A tryptophan on a helix, with charged residues and a hydrophobic patch nearby, marks the site addressed here on a DUF1311 domain-containing protein from Cyanobacteriota. The binder is a 123-residue nanobody.

Target sequence: MKALLLMLLLPVMPAKAEQPDIKCPGNNTVEMRWCASKSLDESKAALEKKLSPETLKQWREATMEVCSAAYRPYLQGTIYPQLVVGCDDRLNRVLLKELKGLAE

Starting nanobody: EVQLVESGGGLVQPGGSLRLSCAASGFTIRDDYMSWVRQAPGKGLEWIGRINYYGFTIYNPSLESLVTISRDNSKNTLYLQMNSLRAEDTATYYCARSSKGTGVGSVGGLDYWGQGTTVTVSS

Predicted starting complex, target first:
């Protein structure tokens, strides 16, 4: 009986949702945005393994402020969202370099 | 605790438009990645798109021209705007959250789901 409830709460158990077959870095704006988000997800996941949730939250907030300020001249341009996501990802990877050897 | 409640589903004519809402409670919607996923009757889950904490959206390329994800952080609410609806868009639509750095283009990293709201496109 409880196993049936668990099956209903695990939507991942049905056939996996179809994912786009995108080769990074992408050949158009849609693919490039997907690839930029994937790269950021990867660096964030790596930081989650090295930093506490509280420290990671503080890092994210500071990074958002810095990256938004750095690219403010492009705020009205179509490239701005990619610039800030890229900025965030690069800063995460610099921090990961500094945290080399640190666990949890 | 964490709750996601979808609304705005219903019957719509082909060619019509509909905006779905997802009211979030128990967490701040801006702090997490939020996704929309749908499931047509008898089909698997189809990831629609995601919005991050910058407001940066990404979409399933097959749906990109039909949908727009937005949010209102002051209302802690996520939206899905759908346009030019067709019968094949008949589905139950779910909003979902991921607090981790996974889940781009997949449903595997989504840790909280709403109950869903049903959209029926029929003439």
């Amino acid at each position: 009986m409880k196993a049936l409830l668990l099956m209903l709460l695990l939507p991942v158990m049905p056939a996996k949702a179809e994912q786009p077959d995108i080769k990074c870095p992408g050949n158009n704006t849609v693919e490039m945005r997907w690839c930029a988000s994937k790269s950021l997800d990867e660096s964030k996941a790596a930081l989650e393994k090295k930093l506490s949730p509280e420290t990671l939250k503080q890092w994210r907030e500071a990074t958002m402020e810095v990256c938004s300020a750095a690219y403010r001249p492009y705020l009205q341009g179509t490239i701005y969202p990619q610039l800030v996501v890229g900025c965030d990802d690069r800063l995460n990877r610099v921090l990961l370099k500094e945290l080399k050897g640190l666990a949890e | 605790e964490v709750q996601l409640v979808e609304s705005g589903g219903g019957l719509v004519q082909p060619g019509g438009s509909l905006r779905l809402s997802c009211a979030a409670s128990g967490f701040t919607i801006r702090d997490d990645y939020m996704s929309w996923v749908r499931q047509a009757p008898g089909k698997g889950l189809e990831w629609i798109g995601r919005i991050n904490y910058y407001g940066f959206t990404i979409y399933n390329p097959s749906l990109e021209s039909l949908v727009t994800i937005s949010r209102d952080n002051s209302k802690n609410t996520l939206y899905l705007q759908m346009n030019s609806l067709r019968a094949e868009d008949t589905a139950t639509y779910y909003c979902a959250r991921s607090s981790k750095g996974t889940g781009v283009g997949s449903v595997g990293g989504l840790d909280y789901w709403g109950q869903g709201t049903t959209v029926t496109v029929s003439s």

Every structure and binding effect described here is predicted by computation, not measured. Numbering is sequential along each chain and follows no antibody scheme. Each design applies one or more swaps to the working design, the best so far, and is compared with it.

## Design 1: Y33→V

The predicted outcome of Y33→V, in CDR1, is no real change in binding. Tyrosine hydrogen-bonds to target D41, whereas valine only grazes target K44. That bond appears dispensable, or is offset by new packing elsewhere. The starting sequence remains the working design.

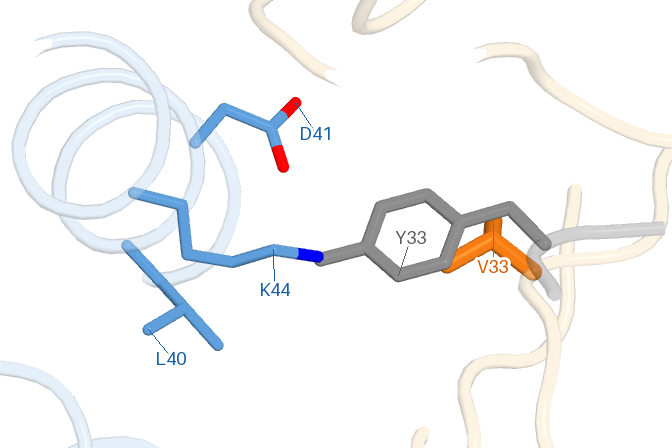
Y33→V, with the old side chain in gray, the new one in orange and target L40, D41 and K44 in blue. Throughout, dashed lines are the polar contacts of just the one model drawn; the text goes by what most predictions agree on, which may be fewer bonds.

## Design 2: D31→E, Y53→F, G105→A

If D31→E, Y53→F and G105→A were made, one in each CDR, binding would probably be untouched. Phenylalanine lies against target M64 as tyrosine does, and positions 31 and 105 give up only marginal contacts. The swaps are not kept.

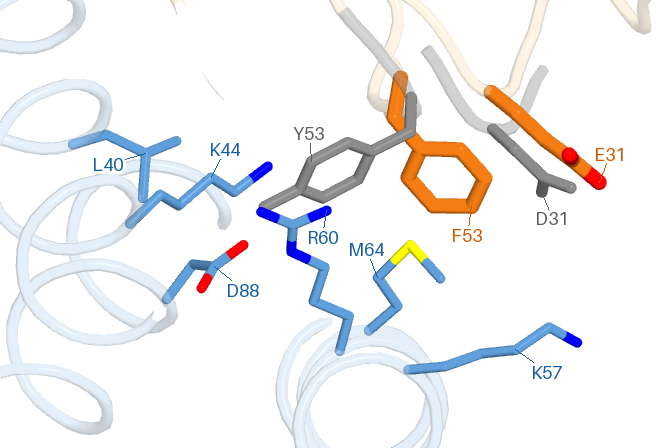
Y53→F and D31→E near target K57, R60 and M64.

## Design 3: I58→W

Should I58→W be adopted in CDR2, the target is expected to be held more weakly. Isoleucine rests against target R33, W34 and S37, while the tryptophan variant cannot be placed reliably. The indole may be too large for this spot, and I58 stays.

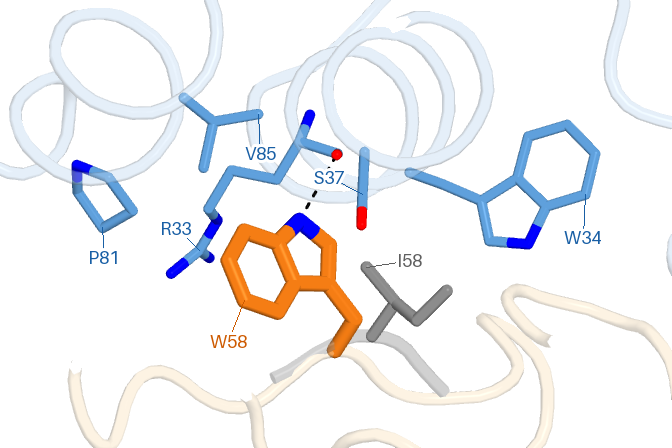
I58→W beside target R33, W34 and S37.

## Design 4: S106→R

Once S106→R is in CDR3, predicted affinity is essentially unchanged. Serine sits against target Q19; arginine merely brushes target E18 and Q19, forming no salt bridge despite the nearby carboxylate. S106 is retained.

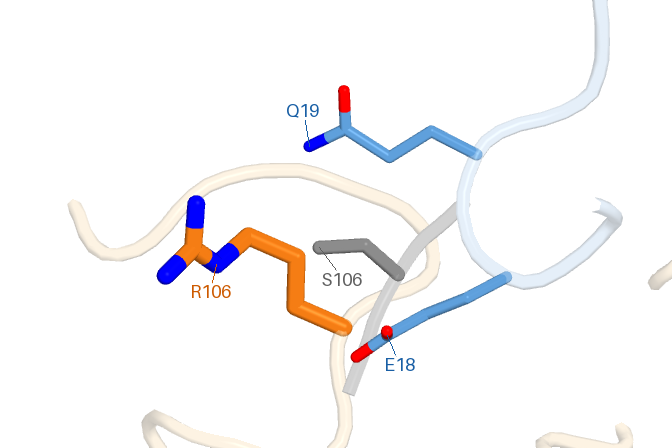
S106→R with target E18 and Q19.

## Design 5: R30→M

The R30→M variant is set against the working design, and its modelled binding is indistinguishable. Neither side chain at this CDR1 position engages the target steadily, which probably explains why removing the charge matters so little. The swap is left out.

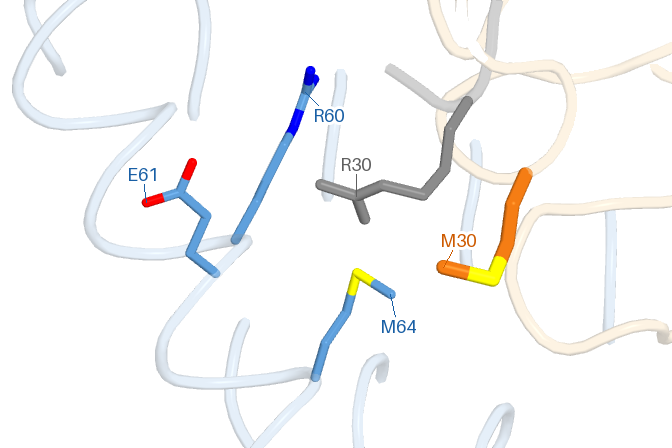
R30→M with target R60, E61 and M64.

## Design 6: N52→E

Computed against the working design, N52→E in CDR2 is strongly positive for binding. Asparagine scarcely reaches target L40 and V85, whereas glutamate hydrogen-bonds to target S37. Its extra methylene plausibly brings a good acceptor within range of the serine hydroxyl. Binder F56 also shifts, leaving target R33, Q82 and V85 for Y80 and V84, so repacking may contribute. E52 enters the working design.

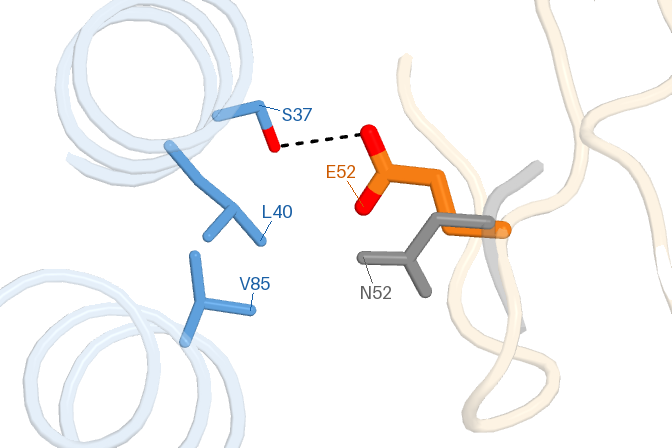
N52→E among target S37, L40 and V85.

## Design 7: F56→Y

The predicted outcome of F56→Y, in CDR2, is a large loss of binding. Phenylalanine nestles against target Y80, P81 and V84. Tyrosine keeps P81 but trades the others for target R33 and V85, hydrogen-bonding to the R33 backbone, while binder E52 comes close to the like-charged target D41. The hydroxyl seems to draw the ring away from a better hydrophobic seat. F56 stays.

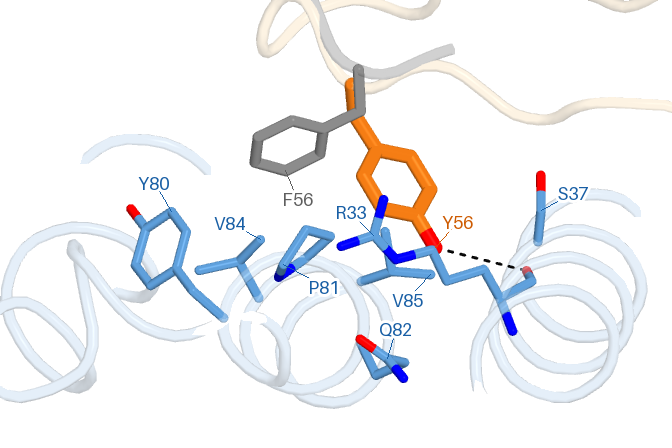
F56→Y with target R33, Y80, P81, V84 and V85.

## Design 8: V104→F

If V104→F were made in CDR3, binding is predicted to be severely compromised. In the working design, valine contacts target W34 and K38, and its backbone hydrogen-bonds to target D41. Phenylalanine touches the same residues but loses that bond, and the backbone bond from binder G101 to target E48 also disappears. The ring probably displaces the loop, and the swap is dropped.

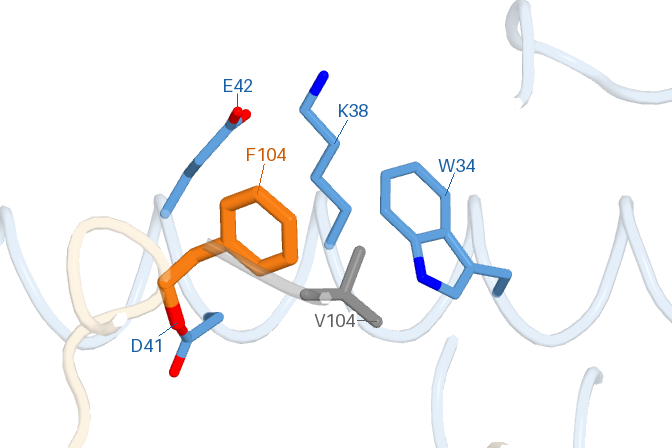
V104→F near target W34, K38 and D41, with the old binder laid onto the new pose.

## Design 9: G101→A

Should G101→A be adopted in CDR3, the target is expected to be held more tightly. Alanine preserves the backbone hydrogen bond to target E48 and adds packing against target K44 and A45. Elsewhere, the backbone of binder D31 gains a bond to target R60. A methyl group may fill a small gap against the helix while making the loop less flexible. A101 is carried forward with E52.

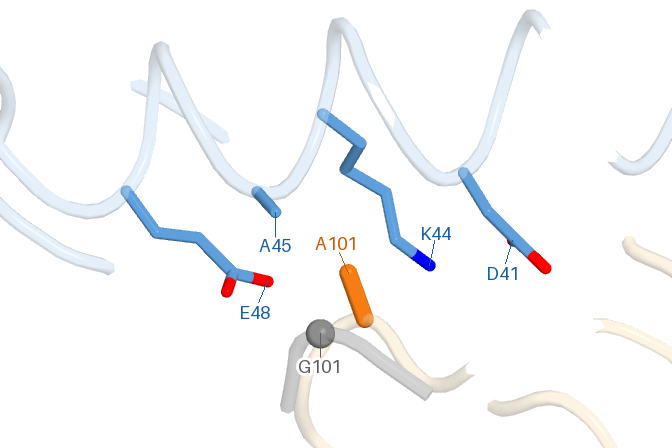
G101→A beside target K44, A45 and E48.

## Design 10: V104→Y

Once V104→Y is in the sequence, predicted affinity is far lower. Valine's fit against target W34, K38 and D41 gives way to a complex with no dependable arrangement. Together with the phenylalanine result, this suggests that an aromatic ring is too bulky here. V104 remains.

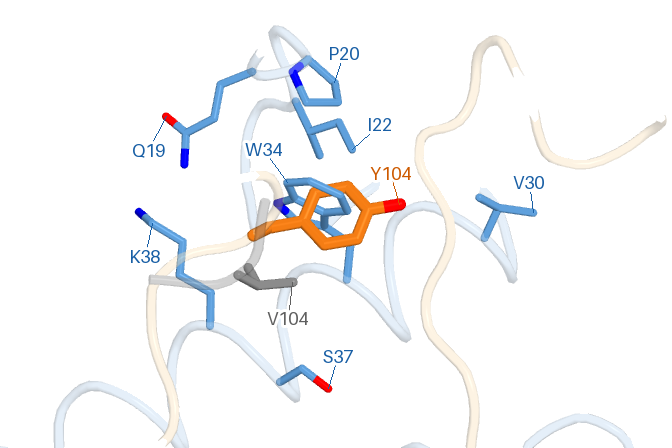
V104→Y near target W34, S37 and K38, with the variant laid onto the earlier design's pose.

## Design 11: Y54→N, T102→K, G105→L

The variant combining Y54→N in CDR2 with T102→K and G105→L in CDR3 is set against the working design, and its modelled binding is far inferior. Y54 covers target M64, V84, V85 and D88 and hydrogen-bonds to D88, while T102 and G105 only skim the target. Losing the ring is a plausible cause, but the variant's placement is uncertain and no swap is tested alone. None is kept.

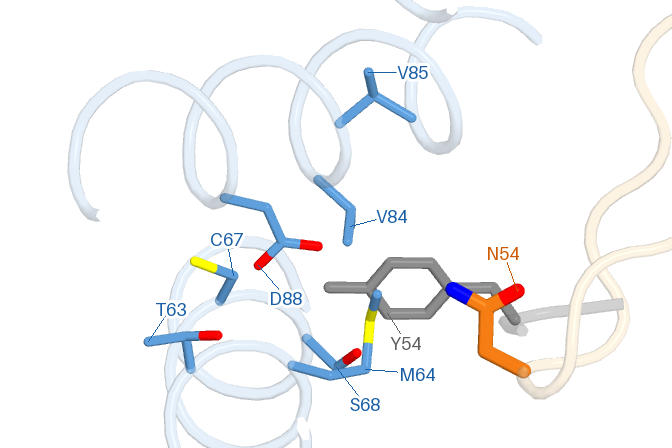
Y54→N with target M64, V84, V85 and D88.

## Design 12: Y53→N

Computed against the working design, Y53→N in CDR2 is strongly negative for binding. Tyrosine hydrogen-bonds to target K44 and R60 and leans on R60 and M64. Asparagine retains the K44 bond and M64 contact but loses R60, and binder D31 lets go of target K57 and R60. A short amide apparently cannot span this surface as a ring can. Y53 is retained.

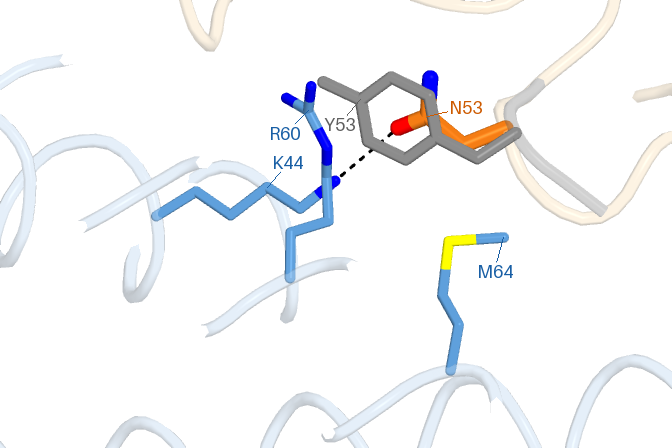
Y53→N among target K44, R60 and M64.

## Design 13: D31→H, E52→D, A101→P

The predicted outcome of D31→H, E52→D and A101→P, spread over the three CDRs, is a large loss of binding. Histidine forfeits the contacts with target K57 and R60, and the shorter aspartate at 52 misses the bond to target S37. Proline, which has no backbone NH, meets target D41 and K44 but no longer bonds to E48. Any of these changes could contribute, and all three are discarded.

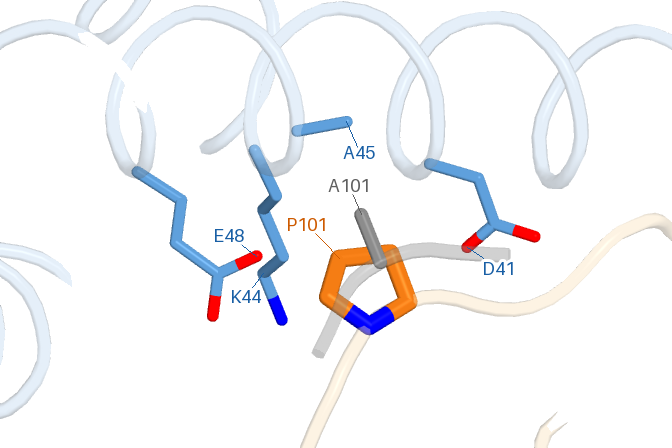
A101→P with target D41, K44, A45 and E48.

## Design 14: F56→H

If F56→H were made, modelled binding would be badly compromised. Of target Y80, P81 and V84, histidine reaches only P81. As with tyrosine, a more polar ring gives up Y80 and V84, suggesting that this patch prefers a wholly nonpolar partner. The working design keeps F56.

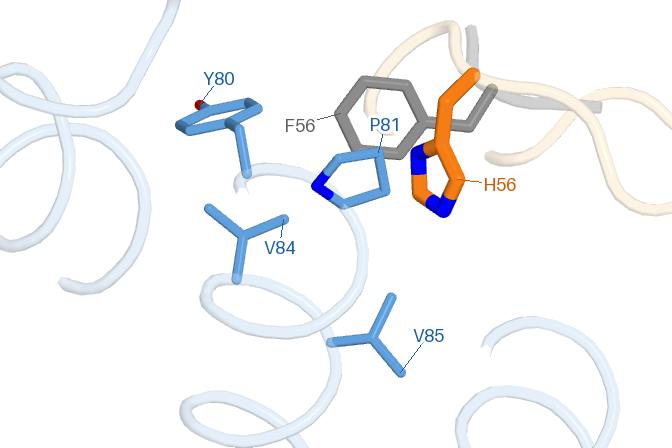
F56→H beside target Y80, P81 and V84.

## Design 15: G103→T, V104→I, Y112→K

Should G103→T, V104→I and Y112→K be adopted in CDR3, the target is expected to be held more tightly. Isoleucine, β-branched like valine, preserves the packing with target W34 and K38 and the backbone bond to D41. Position 103 still only grazes target D41, and position 112 makes no lasting contact before or after. The contacts do not explain the gain, and no single swap can be credited. All three join the working design.

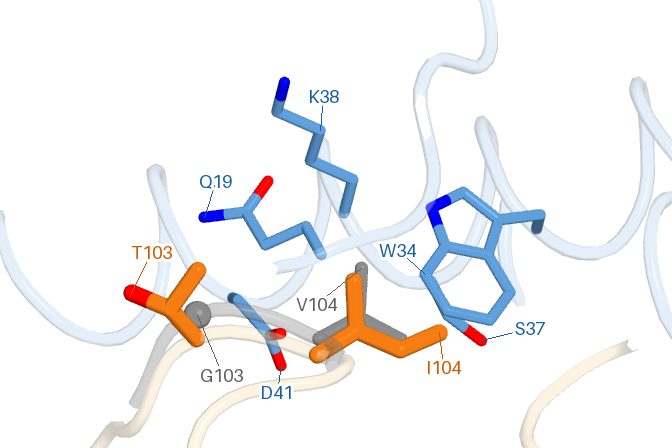
V104→I and G103→T near target W34, K38 and D41.

## Design 16: V107→W

Once V107→W is in CDR3, computed affinity is about the same. Valine has no stable partner in the working design, while tryptophan reaches target Q19. Contact with this polar loop residue seems to add little, and V107 stays.

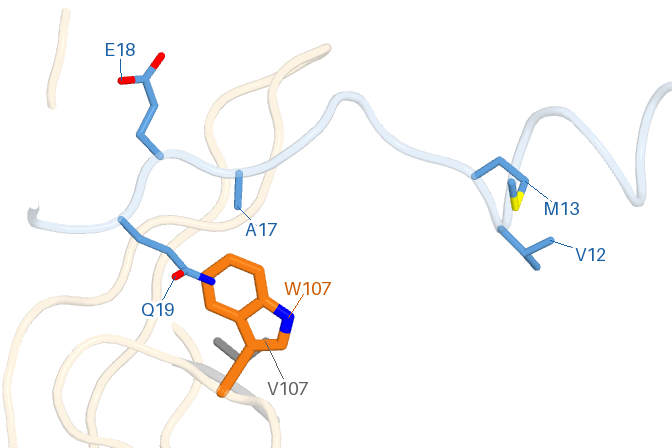
V107→W with target A17, E18 and Q19.

## Design 17: I58→G

The I58→G variant is set against the working design, and its predicted binding is far inferior. Glycine loses isoleucine's packing against target R33 and W34, and the nanobody takes up a different pose. Since tryptophan also fares worse, this CDR2 position appears to need a hydrophobic side chain of moderate size. I58 is kept.

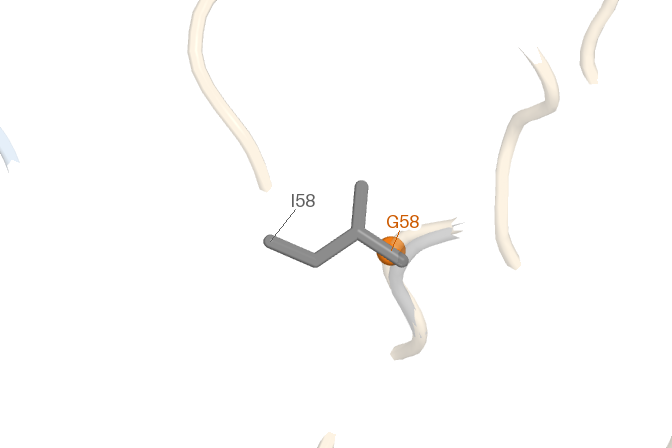
I58→G, with the old binder laid onto the new pose and no target residue close enough to be drawn.

## The resulting design

Design 15 is the best overall, carrying N52→E, G101→A, G103→T, V104→I and Y112→K. Its predicted binding is far better than that of the starting nanobody, and its interface is modelled with confidence.

Final sequence: EVQLVESGGGLVQPGGSLRLSCAASGFTIRDDYMSWVRQAPGKGLEWIGRIEYYGFTIYNPSLESLVTISRDNSKNTLYLQMNSLRAEDTATYYCARSSKATTIGSVGGLDKWGQGTTVTVSS

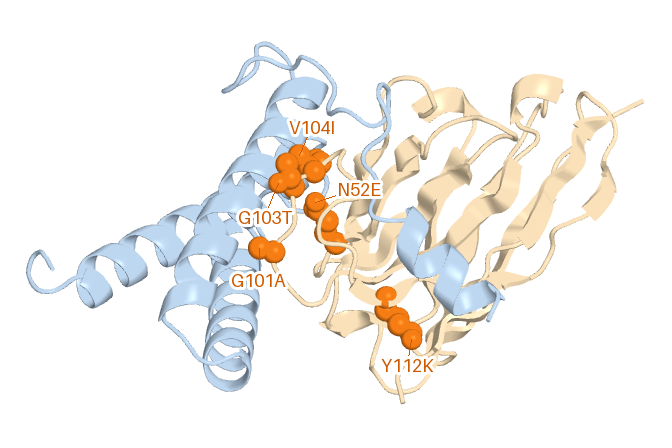
The whole final complex, with the target in pale blue, the binder in pale orange and the side chains that differ from the start as orange spheres.

The predictions favor an interface built largely on CDR2. Glutamate at 52 reaches target S37 and, in the final complex, forms a salt bridge with target R33, while binder R50 pairs with target D41. An aromatic ring suits position 53 over target R60 and M64, phenylalanine suits 56 against target Y80, P81 and V84, and isoleucine suits 58 beside target R33 and W34. Tyrosine at 54 covers the hydrophobic surface next to target D88, although its contribution is not isolated.

In CDR3, the predictions favor alanine at 101 and a branched aliphatic residue at 104, which pack against the helix while keeping their backbone bonds to target E48 and D41. The swaps tried at binder positions 30, 33, 106 and 107 make little difference. The models argue against aromatic rings at 104, more polar rings at 56, a short amide at 53, and either great bulk or no side chain at 58.